# Changing a nanobody against a thiol-disulfide isomerase

The target is a thiol-disulfide isomerase from Cyanophyceae.

Target sequence: MSIFDRKSQPPSSHQSPNQEVLDYLAKQEMETYVLRLYVASNSLRSMRAIQRIQKLCEERLPGRYELEIVDIYQDPERLEQDQVFAVPTLIKQLPPPLQRLIGDMTDMDKLISCLDI

Starting nanobody, numbered sequentially: DVQLVESGGGLVQPGGSLRLSCAASGRFLFVLAHGWFRQAPGKAREFVVAIRTFAPPKDAVSLEGRFTISRDNAKNTVYLQINSLRPEDTAVYYCASSLRITRKGKLEESEVLYWGQGTLVTVSS

The two are predicted to dock like this:
């Protein structure tokens, strides 16, 4: 997998045991979201969905996400592998559970709720 | 496919300025990030600065604030304003774009999907 693995590092050795536990827990709360947005290229619907998702990720997950655009015409094998049947489709691969949202990405409350962000 | 065409390079005196342009064209104009890399003679290509296509801010700075990337989505163009030029800034400057964003906040060469052909900047008196 070419995305960065989200593994916590041990806390610094210069802190009290309670602070080390608190630091470790804080790092766990900053887990990385791994998102893929499947689109059909050269459509305004796809471009608008991309805009909405990149904006949402920057607003809600600054520094805590990886986002990949998968164009169904450039990489059709990814469509079958990920069982994507319509575009646009947003897949949250991480953190578990895997979630899928199909559509134009216009309902921000639904996106926030379903992605738990 | 996306084509990236750089322009605006040339010969400039130390302390001078140039504005490089990268016009994007093609069938699929929805990359997530644009960036600039440079390669000085005899050196490895190095990252300079990047910007996200669809999220603020609409500009970013690098190299002690001397280099500023900006974007104009209506024209499918990104710019690199390079100020207070020094001889060590002499390099071929490459526009780059990607369909991926990672946590590092910069573009890695392995993430770049499209490269321009480069434009030469020479800083010499």
């Amino acid at each position: 997998m070419s995305i960065f693995d989200r593994k916590s590092q041990p806390p610094s050795s210069h802190q009290s045991p309670n602070q080390e536990v608190l630091d470790y827990l804080a790092k766990q709360e900053m887990e990385t979201y791994v998102l893929r947005l499947y689109v059909a290229s050269n459509s305004l619907r796809s471009m608008r969905a991309i805009q909405r998702i990149q904006k949402l990720c920057e607003e809600r997950l600054p520094g805590r996400y990886e986002l990949e655009i998968v164009d169904i015409y450039q990489d059709p094998e990814r469509l079958e592998q990920d069982q994507v049947f319509a575009v646009p489709t947003l897949i949250k691969q991480l953190p578990p559970p895997l979630q899928r949202l199909i559509g134009d990405m216009t309902d921000m409350d639904k996106l926030i709720s379903c992605l738990d962000i | 496919d996306v084509q990236l065409v750089e322009s605006g390079g040339g010969l400039v005196q130390p302390g001078g300025s140039l504005r490089l342009s990268c016009a994007a064209s093609g069938r699929f104009l929805f990359v997530l990030a644009h960036g600039w890399f440079r390669q000085a003679p005899g050196k490895a290509r190095e990252f300079v600065v990047a910007i996200r296509t669809f999220a603020p801010p609409k500009d970013a700075v690098s190299l002690e604030g001397r280099f500023t990337i900006s974007r104009d989505n209506a024209k499918n163009t990104v710019y690199l304003q390079i100020n207070s030029l020094r001889p060590e800034d002499t390099a071929v400057y490459y526009c780059a774009s990607s369909l991926r964003i990672t946590r590092k906040g910069k573009l890695e060469e392995s993430e770049v999907l499209y490269w321009g052909q480069g434009t030469l900047v020479t800083v010499s008196s």

All structures and binding outcomes here are computed predictions, not measurements.

## The CDR loops and the target's strand

What do L32W in CDR1 and K104R in CDR3 do? Predicted binding is much weaker. Binder Leu32 lies against target Leu67 and Ile69, while binder Lys104 only grazes the target. The variant has no reliable pose, so crowding by tryptophan is only a plausible explanation.

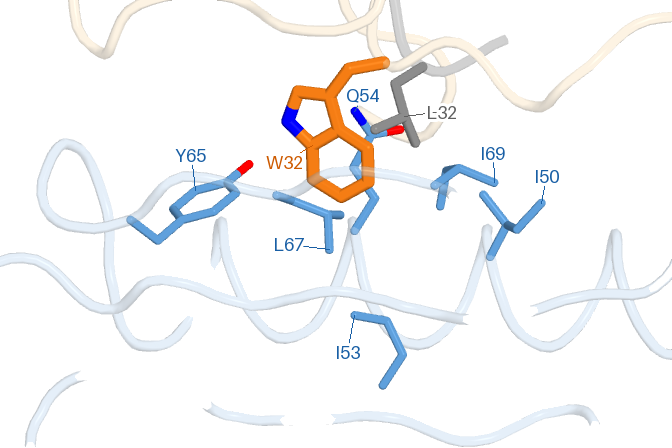
L32W overlaid on the earlier pose near target Gln54, Leu67 and Ile69, with the old side chain gray, the new orange and target residues blue. Throughout, dashed lines are the polar contacts of just the one model drawn; the text follows the consensus of the predictions, so the two can differ.

How about I101V and T102R in CDR3? The modelled interaction gets stronger, and both changes enter the baseline. Valine gives up contact with target Gln54 but keeps the backbone hydrogen bond to Leu67. Arginine replaces a glancing contact with a salt bridge to target Glu66, the likelier source of the gain.

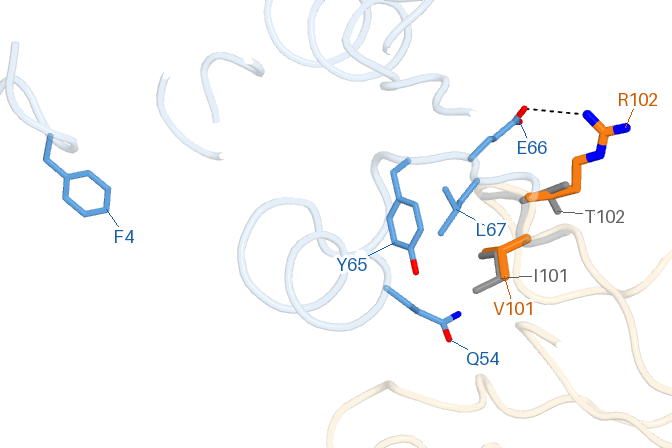
I101V and T102R beside target Gln54, Tyr65, Glu66 and Leu67.

What follows from F54V in CDR2 with R100K in CDR3? The result is a poorer predicted binder. Binder Phe54 covers Ile50, Gln51 and Gln54 on a target helix, and the smaller valine misses Ile50. Lysine also loses arginine's salt bridge to target Glu68, so either change could contribute.

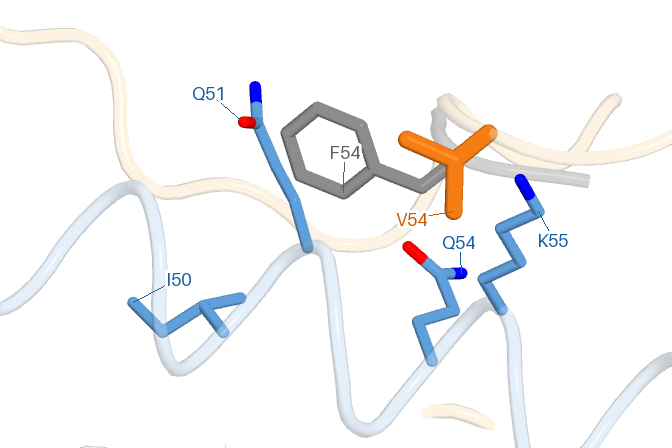
F54V beside target Ile50, Gln51 and Gln54.

And if F54V comes with R103A? Predicted binding is again weaker. Valine now rests only on target Gln54, while alanine cannot replace arginine's hydrogen bonds to target Thr32 and the backbones of Glu29 and Gly63. Both rounds cast suspicion on removing the ring, though neither isolates it.

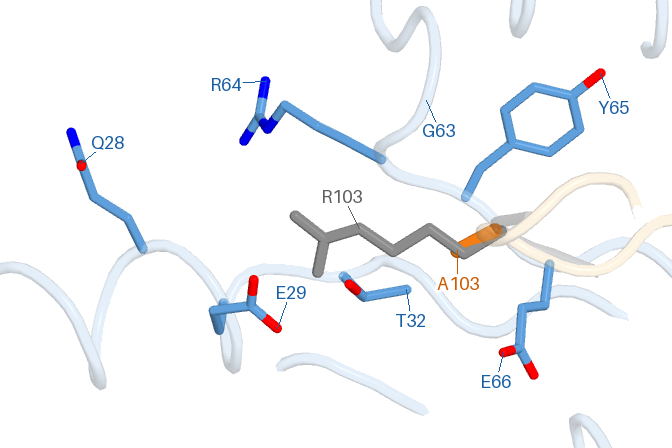
R103A near target Glu29, Thr32 and Gly63.

What happens with F28A and R100H? The pair is computed to be favorable and is carried forward. In CDR1, neither Phe28 in the baseline nor its replacement holds a steady target contact. Histidine stays against target Glu68 without the salt bridge. Binder Arg27 gains contact with target Tyr73, but other contacts go, leaving no clear explanation.

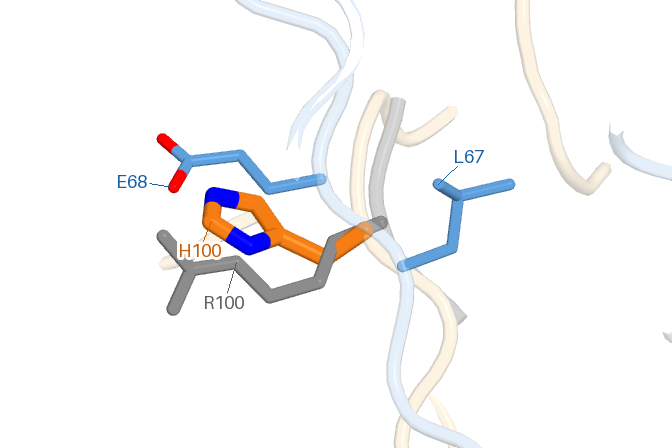
R100H beside target Leu67 and Glu68.

How do two lysines, L99K and R103K, fare? Predicted binding is about the same, so the baseline stays. Binder Lys99 trades packing on target Ile69 for a salt bridge to Glu68, and binder Lys103 pairs with target Glu29. Such bridges may add little because charged groups must shed water to form them.

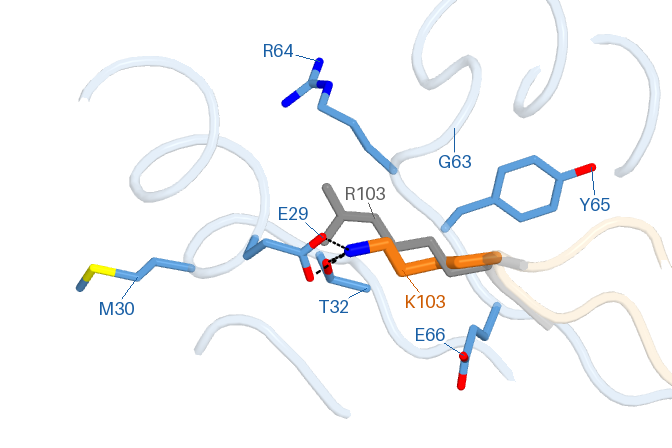
R103K near target Glu29, Thr32 and Glu66.

## Where the target's helix meets its strand

What is the effect of L32Q with F54L? The modelled interaction gets much weaker, and no dependable pose emerges. In the baseline, binder Leu32 spans target Gln54, Leu67, Glu68 and Ile69. Polar glutamine probably suits this partly hydrophobic patch poorly, and losing the binder's Phe54 ring may add to the cost.

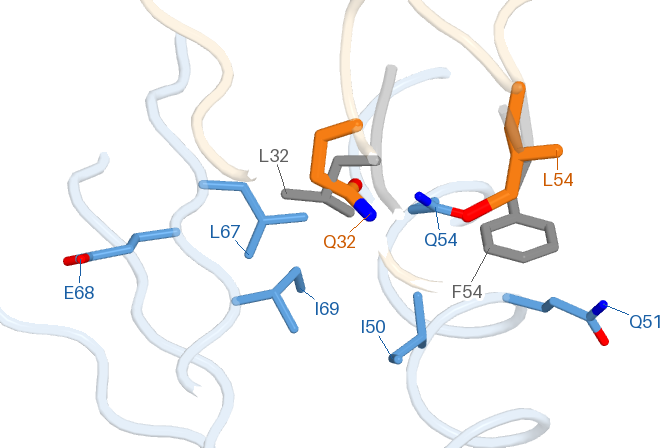
L32Q and F54L with target Ile50, Gln54, Leu67 and Ile69.

Where do R27F and L99D lead? They give a far poorer predicted binder. Binder residue 27 exchanges a hydrogen bond to target Ser41 and contact with Tyr73 for contact with Met47. Aspartate keeps the backbone bond to target Ile69 but loses the packing, and nearby target Glu68 and Asp71 may repel it.

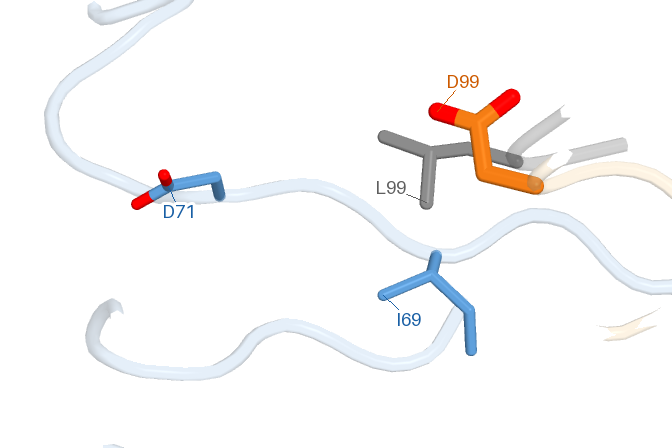
L99D beside target Ile69 and Asp71.

What about L32F with R103K? Predicted binding is far weaker, with no trustworthy pose. Since R103K was part of a neutral pair earlier, suspicion falls on phenylalanine, which may not fit where leucine meets target Leu67 and Ile69.

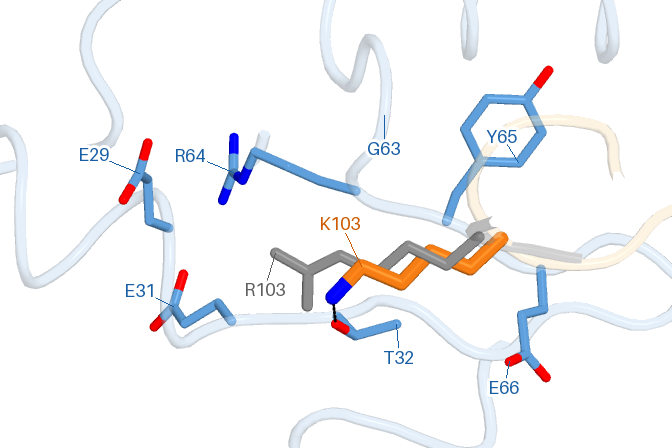
R103K with target Thr32, Gly63 and Glu66.

How does L32N do alongside R103K? This too is computed to be strongly unfavorable. The binder shifts to another pose, where asparagine hydrogen-bonds to the backbone of target Ile69 and lysine finds no steady partner. Leucine's contacts with target Gln54 and Leu67 are gone, suggesting that it helps set the binder's orientation.

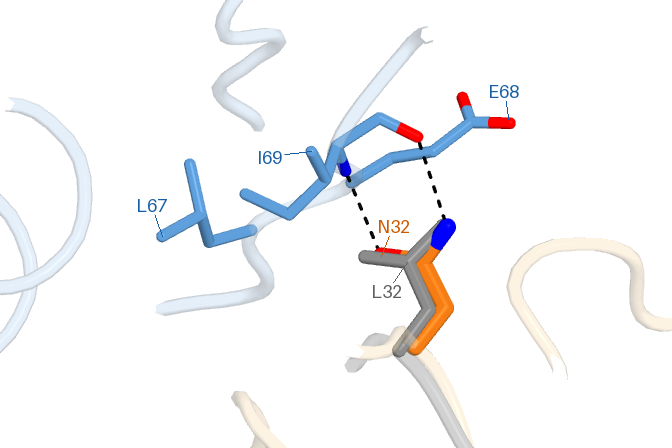
L32N near target Leu67, Glu68 and Ile69, with the old binder overlaid on the new pose.

What comes of F54Y and R102T? The modelled interaction is essentially unchanged, and neither change is kept. Tyrosine preserves phenylalanine's contacts with the target helix. Threonine still touches target Glu66 but forms no salt bridge, so that bridge may matter less than it first appeared, unless tyrosine offsets its loss.

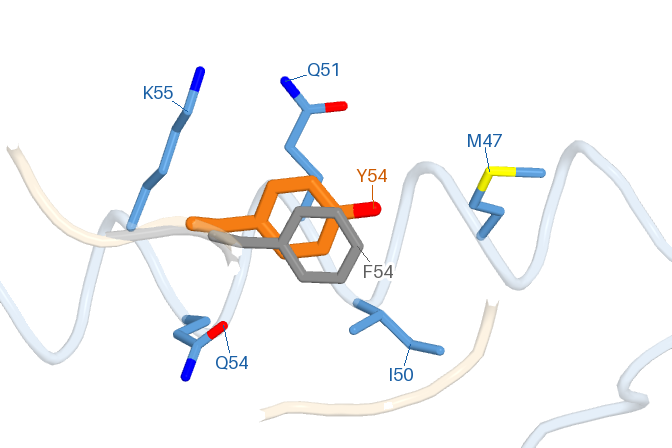
F54Y beside target Ile50, Gln51 and Gln54.

And F54L with L99V? Predicted binding is much weaker. Leucine, like valine at binder position 54, fails to reach target Ile50, again pointing to a preference for a ring. Binder Val99 retains its contacts with target Ile69, but binder Arg27 lets go of target Ser41 and Tyr73, so the damage may be spread out.

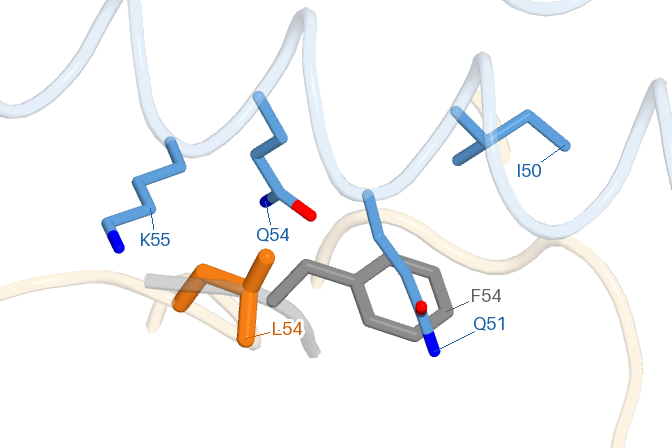
F54L beside target Ile50, Gln51 and Gln54.

What do L99Y and L113I bring to CDR3? They make a better predicted binder, which becomes the baseline. Tyrosine keeps the backbone bond and packing with target Ile69 and extends to Asp71. Isoleucine only brushes target Gln74, where leucine sat against it, so tyrosine's broader coverage is the likelier benefit.

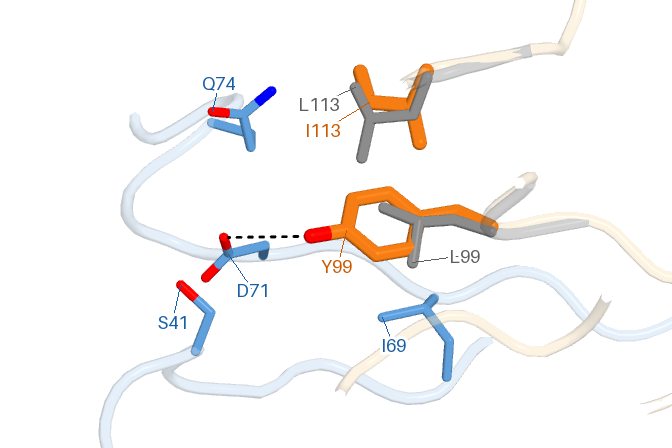
L99Y and L113I near target Ile69, Asp71 and Gln74.

## CDR1 and the surface around the helix

How does the design respond to L32R and R102L? The modelled interaction gets far weaker, and the binder cannot be placed reliably. Arginine would bring a charge against target Leu67 and Ile69, while leucine cannot form a salt bridge with target Glu66. Losing that bridge was tolerated earlier, making L32R the stronger suspect.

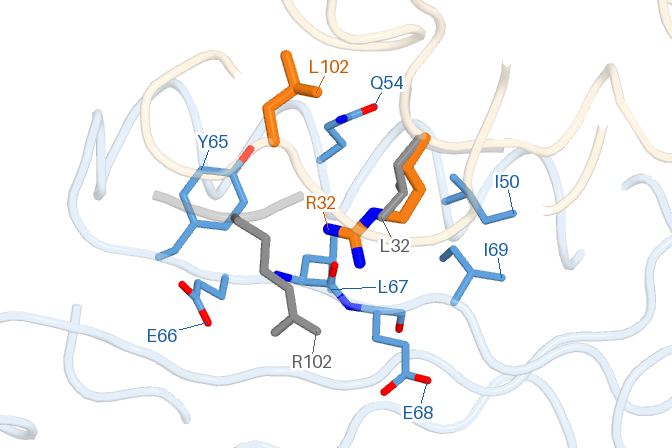
L32R and R102L overlaid on the earlier pose near target Glu66, Leu67 and Ile69.

What if CDR1 takes R27I and F30G? The pair is computed to be highly unfavorable. Binder Phe30 covers target Ser41, Asn42, Ser43, Ser46, Met47 and Ile50, where a loop runs into the helix. Glycine abandons nearly all of this and may loosen CDR1, while isoleucine loses arginine's hydrogen bond to target Ser41.

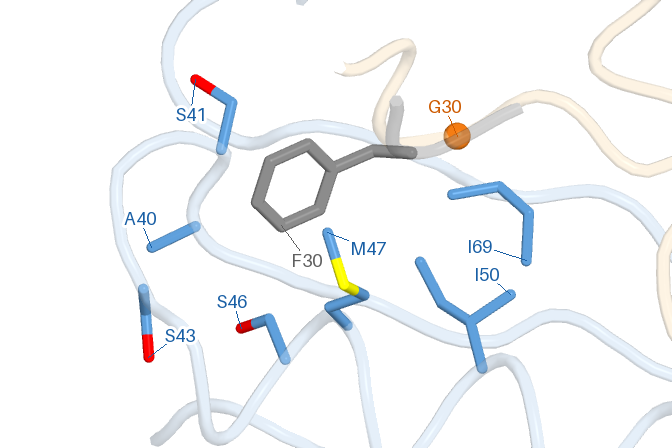
F30G near target Ser41, Ser46, Met47 and Ile50.

How do F30H and Y99R compare with the baseline? Predicted binding is weaker. Histidine adds hydrogen bonds to the backbones of target Ser41 and Ser43, and arginine adds a salt bridge to target Asp71 and a hydrogen bond to Gln74. These polar links may not repay the loss of two larger, more hydrophobic rings.

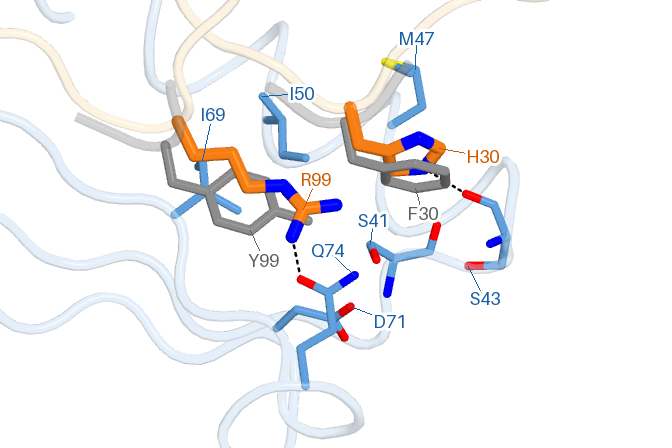
F30H and Y99R with target Ser41, Ser43, Asp71 and Gln74.

What do two serines, L32S and R52S, do? They yield a much poorer predicted binder. Binder Ser32 hydrogen-bonds to target Gln54 but lacks leucine's packing on the strand. In CDR2, Ser52 loses arginine's salt bridge to target Glu58. Both losses may count.

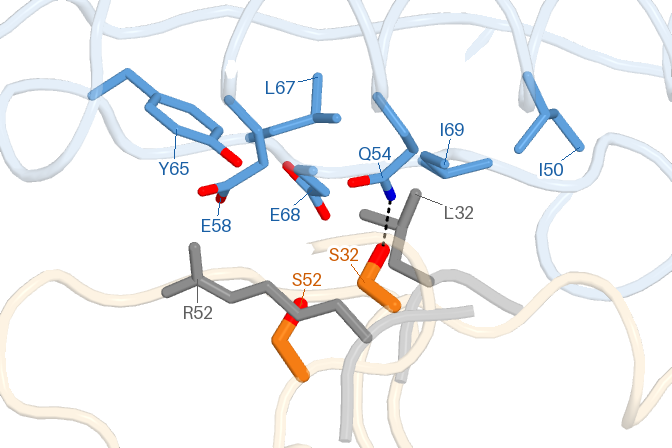
L32S and R52S near target Gln54, Glu58, Leu67 and Ile69.

## The whole interface

The best design carries F28A, L99Y, R100H, I101V, T102R and L113I, and its predicted binding is much stronger than that of the starting nanobody.

Its sequence: DVQLVESGGGLVQPGGSLRLSCAASGRALFVLAHGWFRQAPGKAREFVVAIRTFAPPKDAVSLEGRFTISRDNAKNTVYLQINSLRPEDTAVYYCASSYHVRRKGKLEESEVIYWGQGTLVTVSS

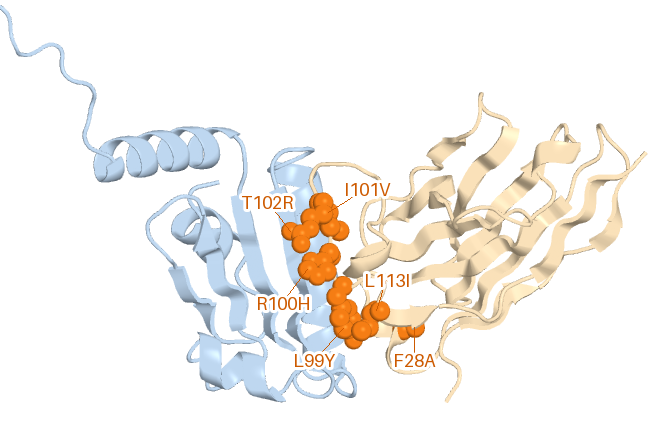
The final complex, with the target pale blue, the binder pale orange and side chains that differ from the start as orange spheres.

What does this target want from a binder? The predictions favor leucine at binder position 32, between the target's helix and strand. Every larger, polar or charged replacement fares much worse, although each comes with a second change. They also favor aromatic rings on the binder: Phe30 where the target loop enters the helix, phenylalanine or tyrosine at 54 against target Ile50, and Tyr99 over target Ile69 and Asp71.

In the favored pose, binder residues 99 and 101 pair through their backbones with target Ile69 and Leu67. Binder Arg52 and Arg102 meet target Glu58 and Glu66, though the latter bridge appears dispensable, and either arginine or lysine at binder position 103 reaches target Thr32. The predictions argue against aliphatic side chains at binder position 54, glycine at 30, an acid at 99, and trading hydrophobic packing for extra polar bonds.